The starting design is a nanobody set against a winged helix-turn-helix transcriptional regulator from Blautia. All structures and binding outcomes here are predictions from a computer model, not measurements. Residues are numbered sequentially along each chain, without an antibody numbering scheme.

Target: MLNRKDFLFMKILYKEKCTSYFISMTMREVAAEVGTSKSTVYRSFLKLLEKGLIKKGCLSEKAETYYLTEKGIKTIENGGYEEC

Starting design: QVKLEESGGGLVQAGGSLRLSCAASGRLSSDVSFGWFRQTPGKERELVAAIHWRYGSIHYADSVKGRFTISRDNAKSTVYLQMNSLKPEDTAVYYCAAADEETDDLYWGPGTQVTVSS

In silico complex, binder last:
């Protein structure tokens, strides 16, 4: 089940069009956009990776980046009704 | 089996324009993304522009925003980089890369030299 923070981080990736290996964001960038800690983003991203909603992209100055998979995109585009 | 080949590089005066092409041959899945990278001697390769084919999402490096435009031609499996208002700092070898988002395969072209004279 996605919680509010999980959905918020996915919406940031969606808003920034991070949907491909080359078009992706670091956890630091996501944390800065939200105004939260990198560790909070990290815990959420572990769940999102496990669920196949995000994938690792290309490195940015030695930092790992992440982007929405097709499943992740569809989850956001289906309007956030997580139970169905 | 996927091959990428860049063309359109060359010598141009500052303020001028060039259009790079990247032709993809072979079988790519329906979900691919392309990137233009550049590299100067002694420096790491940097992403210049990228496009996600299926969704049309586009990204530019800050150093080229407003001057470079990435585009695609679905019928020809070709990606373009229109480079306007060129500066000497844009001088580099430009590489096309493709990522197959279904197979995770990554492909690189051999590169094309762009030289901008002052």
């Amino acid at each position: 089940m996605l919680n509010r923070k999980d959905f918020l981080f996915m919406k940031i990736l969606y808003k920034e069009k991070c949907t491909s290996y080359f078009i992706s964001m670091t956890m630091r960038e996501v944390a800065a956009e939200v105004g939260t800690s990198k560790s909070t983003v990290y815990r959420s991203f572990l769940k999102l990776l496990e669920k196949g909603l995000i994938k690792k992209g290309c490195l940015s100055e030695k930092a790992e980046t992440y982007y929405l998979t097709e499943k992740g995109i569809k989850t956001i585009e289906n309007g956030g009704y997580e139970e169905c | 089996q996927v091959k990428l080949e860049e063309s359109g590089g060359g010598l141009v005066q500052a303020g001028g324009s060039l259009r790079l092409s990247c032709a993809a041959s072979g079988r790519l899945s329906s979900d691919v993304s392309f990137g233009w990278f550049r590299q100067t001697p002694g420096k790491e390769r940097e992403l210049v522009a990228a496009i996600h084919w299926r969704y049309g999402s586009i990204h530019y490096a800050d150093s080229v925003k407003g001057r470079f435009t990435i585009s695609r031609d679905n019928a020809k499996s070709t990606v373009y980089l229109q480079m306007n208002s060129l500066k000497p700092e844009d001088t580099a070898v430009y590489y096309c890369a493709a990522a197959d988002e279904e197979t995770d395969d990554l492909y690189w072209g051999p590169g094309t030299q762009v030289t901008v004279s002052s």

The nanobody sits on a target loop running from Thr19 to Ile23. Its framework residue Phe37 and CDR3 residues Ala97, Ala99 and Leu106 gather around target Phe22, while CDR2 hydrogen-bonds to target Thr19 and rests on target Ile23. Binder Glu101 hydrogen-bonds to target Tyr21, Lys55 and Tyr67. Salt bridges join binder Arg54 to target Glu70 and binder Asp104 to target Lys55.

Each variant is built on, and compared with, the best design so far, called the reference. Mutations are always in the binder.

## Variant 1: positions 31 and 104

With serine in place of Asp31 and asparagine in place of Asp104, the binder is predicted to grip the target less tightly. In the reference, Asp31 lies near the like-charged target Glu70, and Asp104 pairs with target Lys55. Losing that salt bridge could be costly, but the variant has no reliable pose and neither mutation can be singled out. Both are dropped.

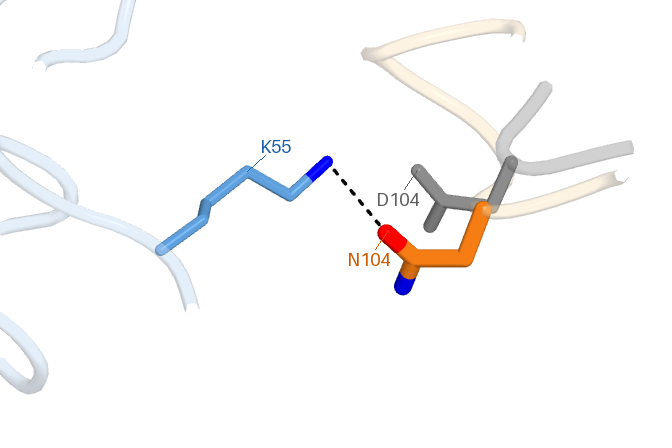
Asparagine in place of Asp104 beside target Lys55, with the old side chain gray, the new one orange and target residues blue. Here and below, any dashes link polar atoms that lie close in one sampled model; the description keeps to bonds found in a majority of the models.

## Variant 2: positions 35 and 106

Swap in aspartate for Gly35 and isoleucine for Leu106, and the modelled binder ends up much weaker. Gly35 grazes target Phe22, and Leu106 lies against target Tyr21 and Phe22. A charge or a differently branched side chain might disturb this aromatic patch, though the model finds no convincing placement from which to judge. The reference stands.

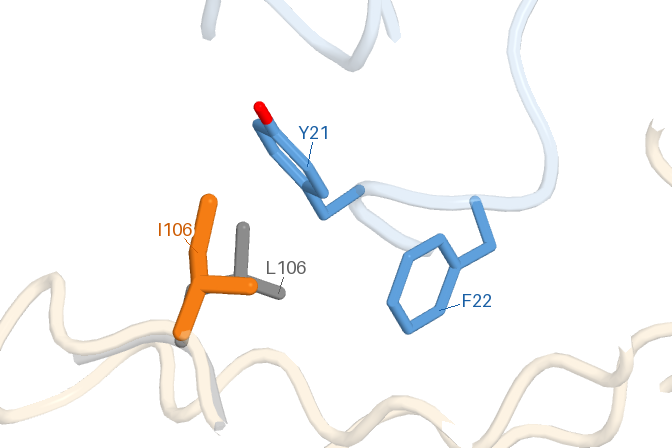
Isoleucine in place of Leu106, laid onto the earlier design's pose, with target Tyr21 and Phe22.

## Variant 3: position 99

The predicted effect of histidine in place of Ala99 is positive. Both residues contact target Tyr21 and Phe22, but an imidazole ring probably covers more of these aromatics than a methyl group can. Binder Ser33 also comes to touch target Phe22. This variant becomes the reference.

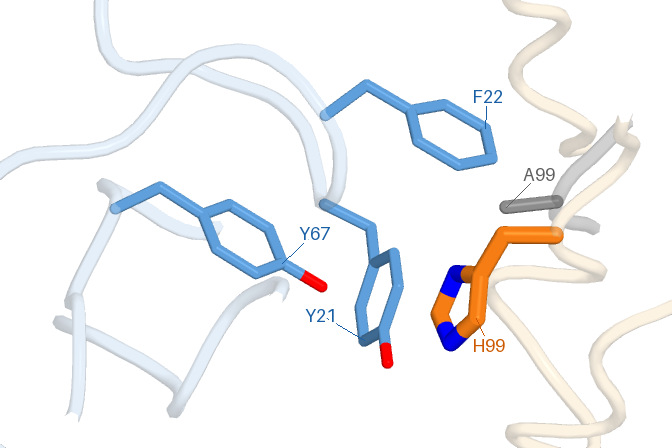
Histidine in place of Ala99, with target Tyr21, Phe22 and Tyr67.

## Variant 4: position 55

Isoleucine in place of Tyr55 is computed to be about equivalent to the reference. The tyrosine rests on target Ile73, whereas isoleucine finds no lasting partner. Binder His52 and Glu101 also each lose a hydrogen bond to the target backbone, so the contacts do not explain the unchanged outcome. Tyr55 stays.

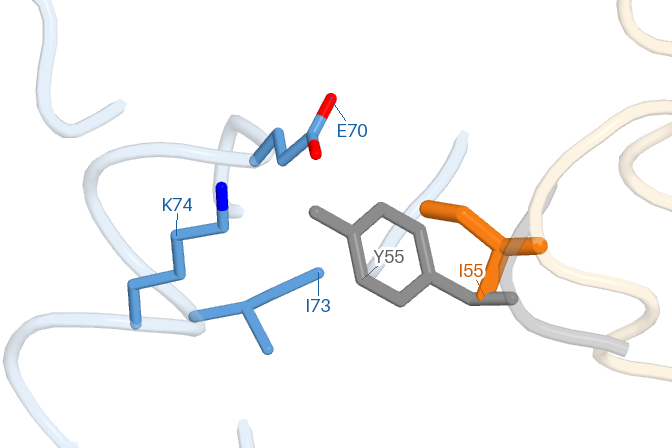
Isoleucine in place of Tyr55, with target Glu70, Ile73 and Lys74.

## Variant 5: positions 50 and 57

For tryptophan in place of Ala50 with tyrosine in place of Ser57, the prediction is a large loss. In the reference, Ala50 fits against target Ile23 and Ser57 hydrogen-bonds to target Thr19. Either larger side chain might crowd the loop, but no dependable pose emerges to show this. The pair is discarded.

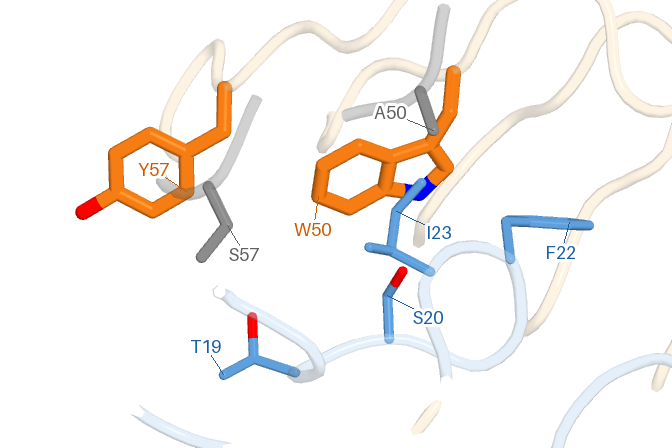
Tryptophan in place of Ala50 and tyrosine in place of Ser57, with target Thr19, Ser20, Phe22 and Ile23.

## Variant 6: position 33

The form with methionine in place of Ser33 is expected to grip about as tightly as the reference. The longer side chain keeps the contact with target Phe22 and reaches target Ser20. Elsewhere, binder Glu44 gains a hydrogen bond to the backbone of target Glu61, while binder Ala50 leaves target Ile23 and binder His52 loses its bond to the backbone of target Thr19. These changes may cancel, and Ser33 is retained.

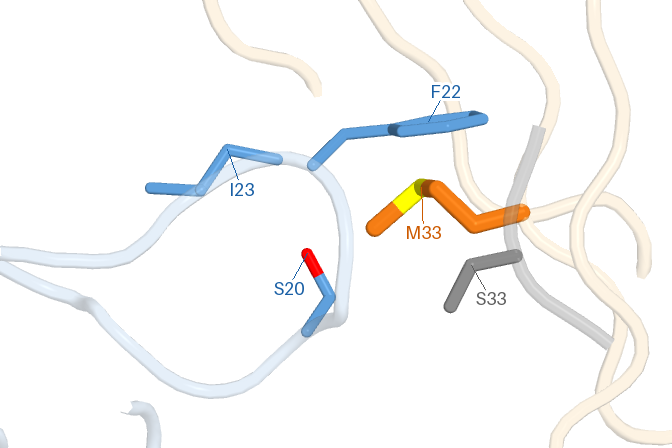
Methionine in place of Ser33, with target Ser20, Phe22 and Ile23.

## Variant 7: position 57

Put tyrosine in place of Ser57, and the binder is predicted to be much stronger. Serine's hydrogen bond to target Thr19 gives way to packing against target Lys17 and Thr19, where a broad ring plausibly suits the carbon-rich parts of both side chains. Binder His52 gains packing and a hydrogen bond with target Thr19, and binder Tyr55 now bonds to target Glu70.

This variant becomes the reference. It also points to the tryptophan as the likely difficulty in variant 5.

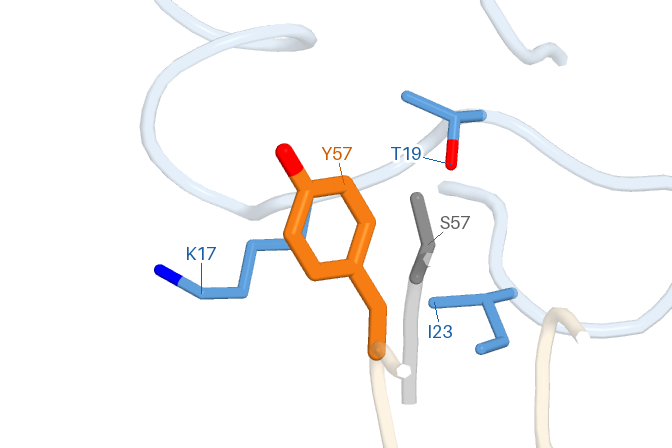
Tyrosine in place of Ser57, with target Lys17, Thr19 and Ile23.

## Variant 8: position 54

Lysine in place of Arg54 has a roughly neutral effect on computed binding. Both form a salt bridge with target Glu70, suggesting that either positive side chain serves here. Arg54 is kept.

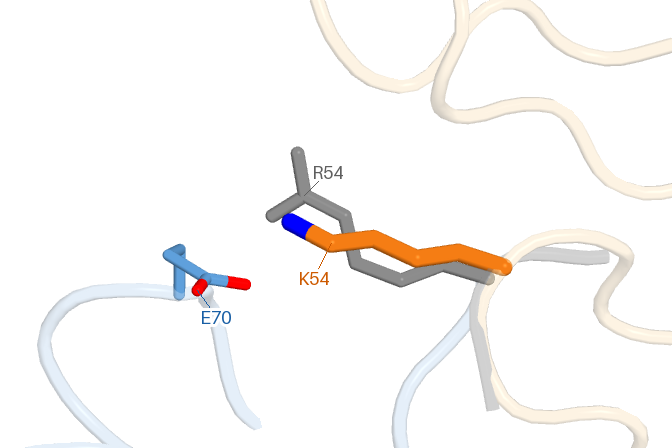
Lysine in place of Arg54, with target Glu70.

## Variant 9: position 52

Against the reference, asparagine in place of His52 is predicted to be weaker. It preserves both hydrogen bonds to target Thr19 and the contact with target Ser20, but no longer packs against the threonine. Binder Ala50 loses contact with target Phe22 and binder Tyr55 its bond to target Glu70, although binder Glu101 gains a salt bridge with target Lys55. Preserving this position's hydrogen bonds is apparently not enough, and His52 remains.

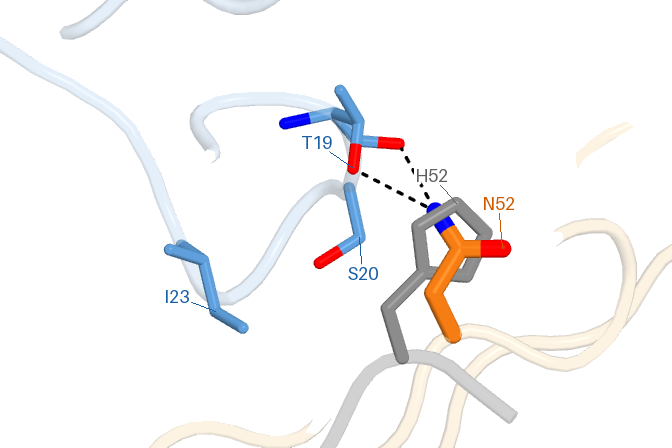
Asparagine in place of His52, with target Thr19, Ser20 and Ile23.

## Variant 10: positions 31 and 102

With asparagine in place of Asp31 and aspartate in place of Glu102, the model calls a large loss of binding. Asn31 removes the like charge near target Glu70 and only brushes that residue, while neither acid at 102 holds a target contact. Further off, binder His52 loses both hydrogen bonds to target Thr19, and binder Ala50 leaves target Phe22. Neither mutation is adopted.

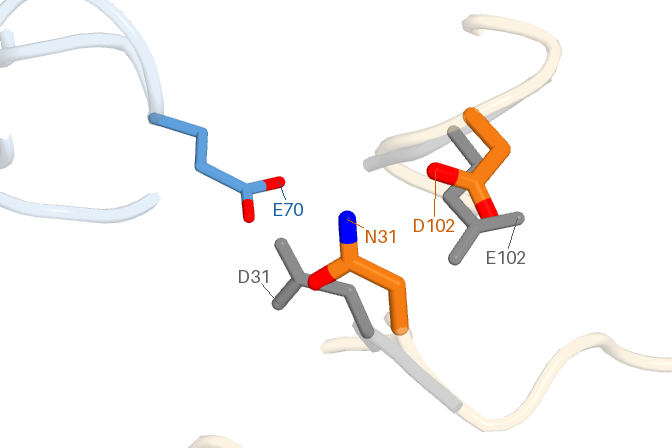
Asparagine in place of Asp31 and aspartate in place of Glu102, with target Glu70.

## Variant 11: position 106

The binder carrying lysine in place of Leu106 is expected to hold the target less tightly. Leucine touches both target Tyr21 and Phe22, but lysine reaches only Tyr21. A flexible, charged chain probably covers this aromatic pair less well than a compact hydrophobic one. Leu106 stays.

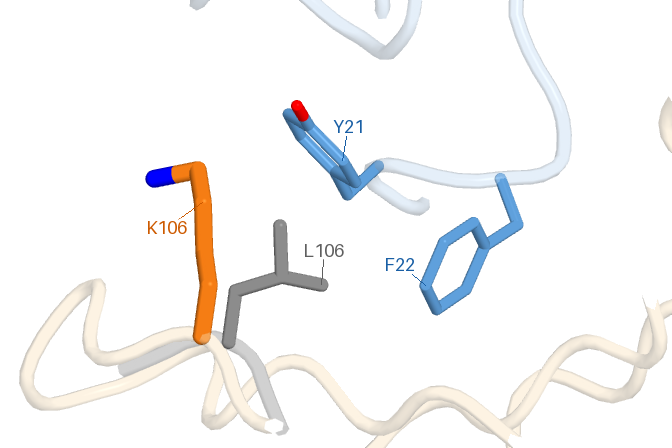
Lysine in place of Leu106, with target Tyr21 and Phe22.

## Variant 12: positions 54 and 57

Introduce tyrosine in place of Arg54 and glutamate in place of Tyr57, and modelled binding ends up much weaker. Tyr54 gives up the salt bridge to target Glu70 and finds no stable replacement. Glu57 still touches target Lys17, without forming a salt bridge, and loses target Thr19. The binder His52 and Tyr55 contacts gained in variant 7 also disappear. Either mutation could be responsible, and both are dropped.

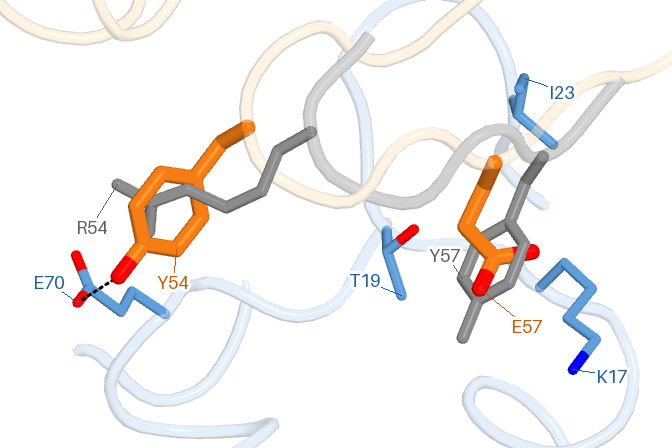
Glutamate in place of Tyr57 and tyrosine in place of Arg54, with target Lys17, Thr19, Ile23 and Glu70.

## Variant 13: positions 58 and 101

The predicted effect of proline in place of Ile58 with aspartate in place of Glu101 is strongly negative. Position 58 loses its light touch on target Ile23. Asp101 bonds to target Tyr67 and, through its backbone, to target Lys55, but lacks glutamate's contacts with target Ser20 and the Tyr21 backbone. Binder His52 also loses its bonds to target Thr19. The shorter acid may not reach the loop, or proline may distort CDR2. The reference is unchanged.

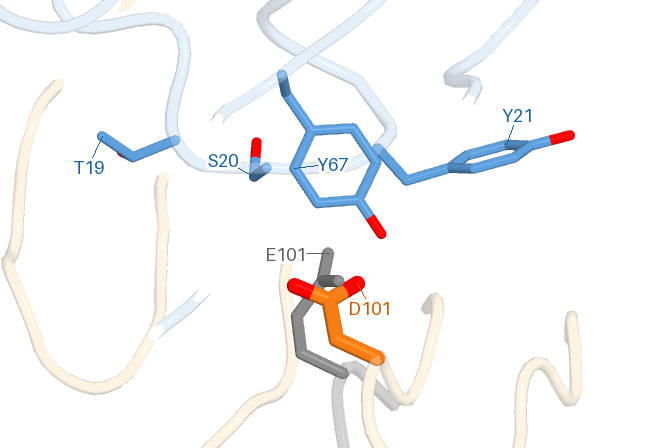
Aspartate in place of Glu101, with target Thr19, Ser20, Tyr21 and Tyr67.

## Variant 14: position 31

Asparagine in place of Asp31, on its own, is computed to be much weaker than the reference. As in variant 10, Asn31 only skims target Glu70, and the binder's His52 bonds and Ala50 contact with target Phe22 vanish. This mutation is thus enough to account for that earlier loss. Removing a like charge would normally help, so local contacts do not explain the result. Asp31 may instead support the shape of the binder's loops, and it is retained.

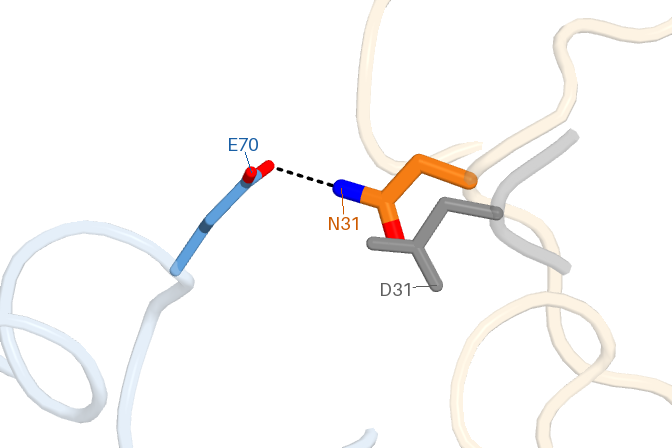
Asparagine in place of Asp31, with target Glu70.

## Variant 15: position 52

For glutamate in place of His52, the prediction is essentially no change. Glutamate abandons target Thr19 and Ser20 and lies against target Ile23. Binder Tyr55 loses its bond to target Glu70, while binder Arg54 adds packing on that residue and binder Glu101 forms a salt bridge with target Lys55. The rearrangement may compensate, but the contacts do not settle why glutamate is tolerated when asparagine is not. His52 stays.

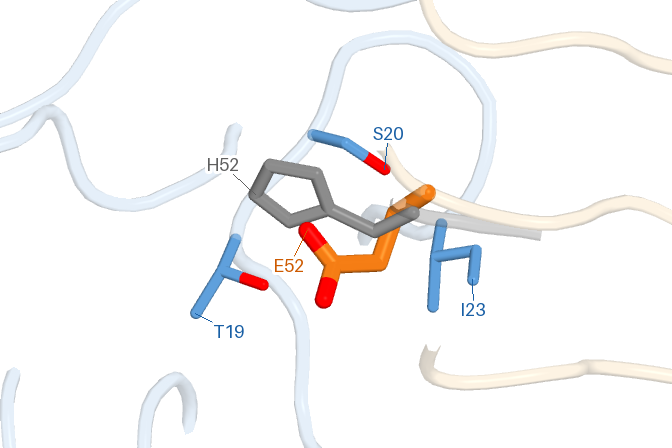
Glutamate in place of His52, with target Thr19, Ser20 and Ile23.

## Variant 16: positions 34 and 53

The form with tyrosine in place of Phe34 and leucine in place of Trp53 is predicted to grip more tightly. Either ring at 34 only grazes target Phe22, and neither residue at 53 keeps a target contact. However, binder Phe37 now meets target Cys58, and the backbone of binder Glu101 bonds to target Lys55. The benefit therefore seems indirect and cannot be assigned to one mutation. Both are carried forward.

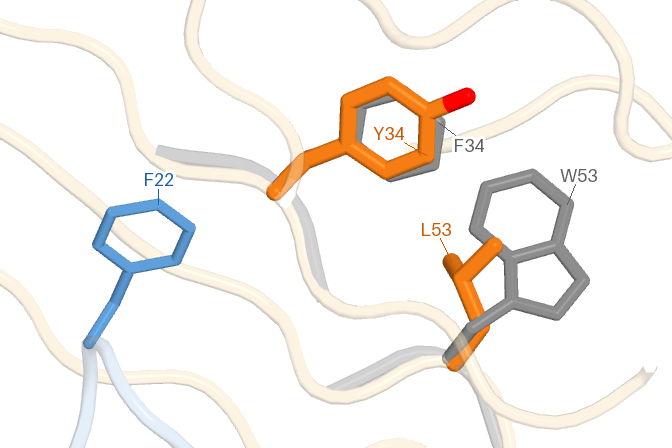
Tyrosine in place of Phe34 and leucine in place of Trp53, with target Phe22.

## The final design and its target

Variant 16 is the best design overall, combining Tyr34, Leu53, Tyr57 and His99. Its interface is modelled with confidence, and it is predicted to bind much more strongly than the starting design.

Final design: QVKLEESGGGLVQAGGSLRLSCAASGRLSSDVSYGWFRQTPGKERELVAAIHLRYGYIHYADSVKGRFTISRDNAKSTVYLQMNSLKPEDTAVYYCAAHDEETDDLYWGPGTQVTVSS

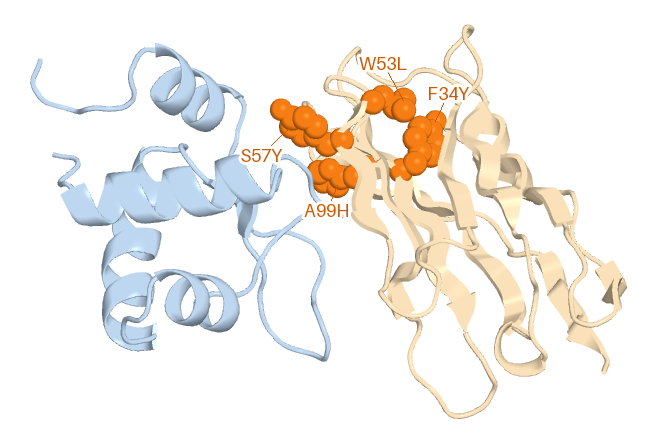
The final complex, with the target pale blue, the binder pale orange and side chains that differ from the start as orange spheres.

The predictions favor close coverage of the target loop from Lys17 to Ile23. Target Tyr21 and Phe22 suit a ring at binder position 99 and leucine at 106, alongside binder Phe37 and Ala97. Target Lys17 and Thr19 suit tyrosine at 57, the largest gain from a single mutation. Around this core, the favored binder keeps a small residue at 50, histidine or glutamate at 52, and arginine or lysine at 54 facing target Glu70. Binder Glu101 and Asp104 supply the polar links toward target Tyr67 and Lys55, though neither is tested alone.

The predictions discourage lysine at 106, asparagine at 52 and probably tryptophan at 50. They also favor keeping binder Asp31, even though its charge looks misplaced beside target Glu70.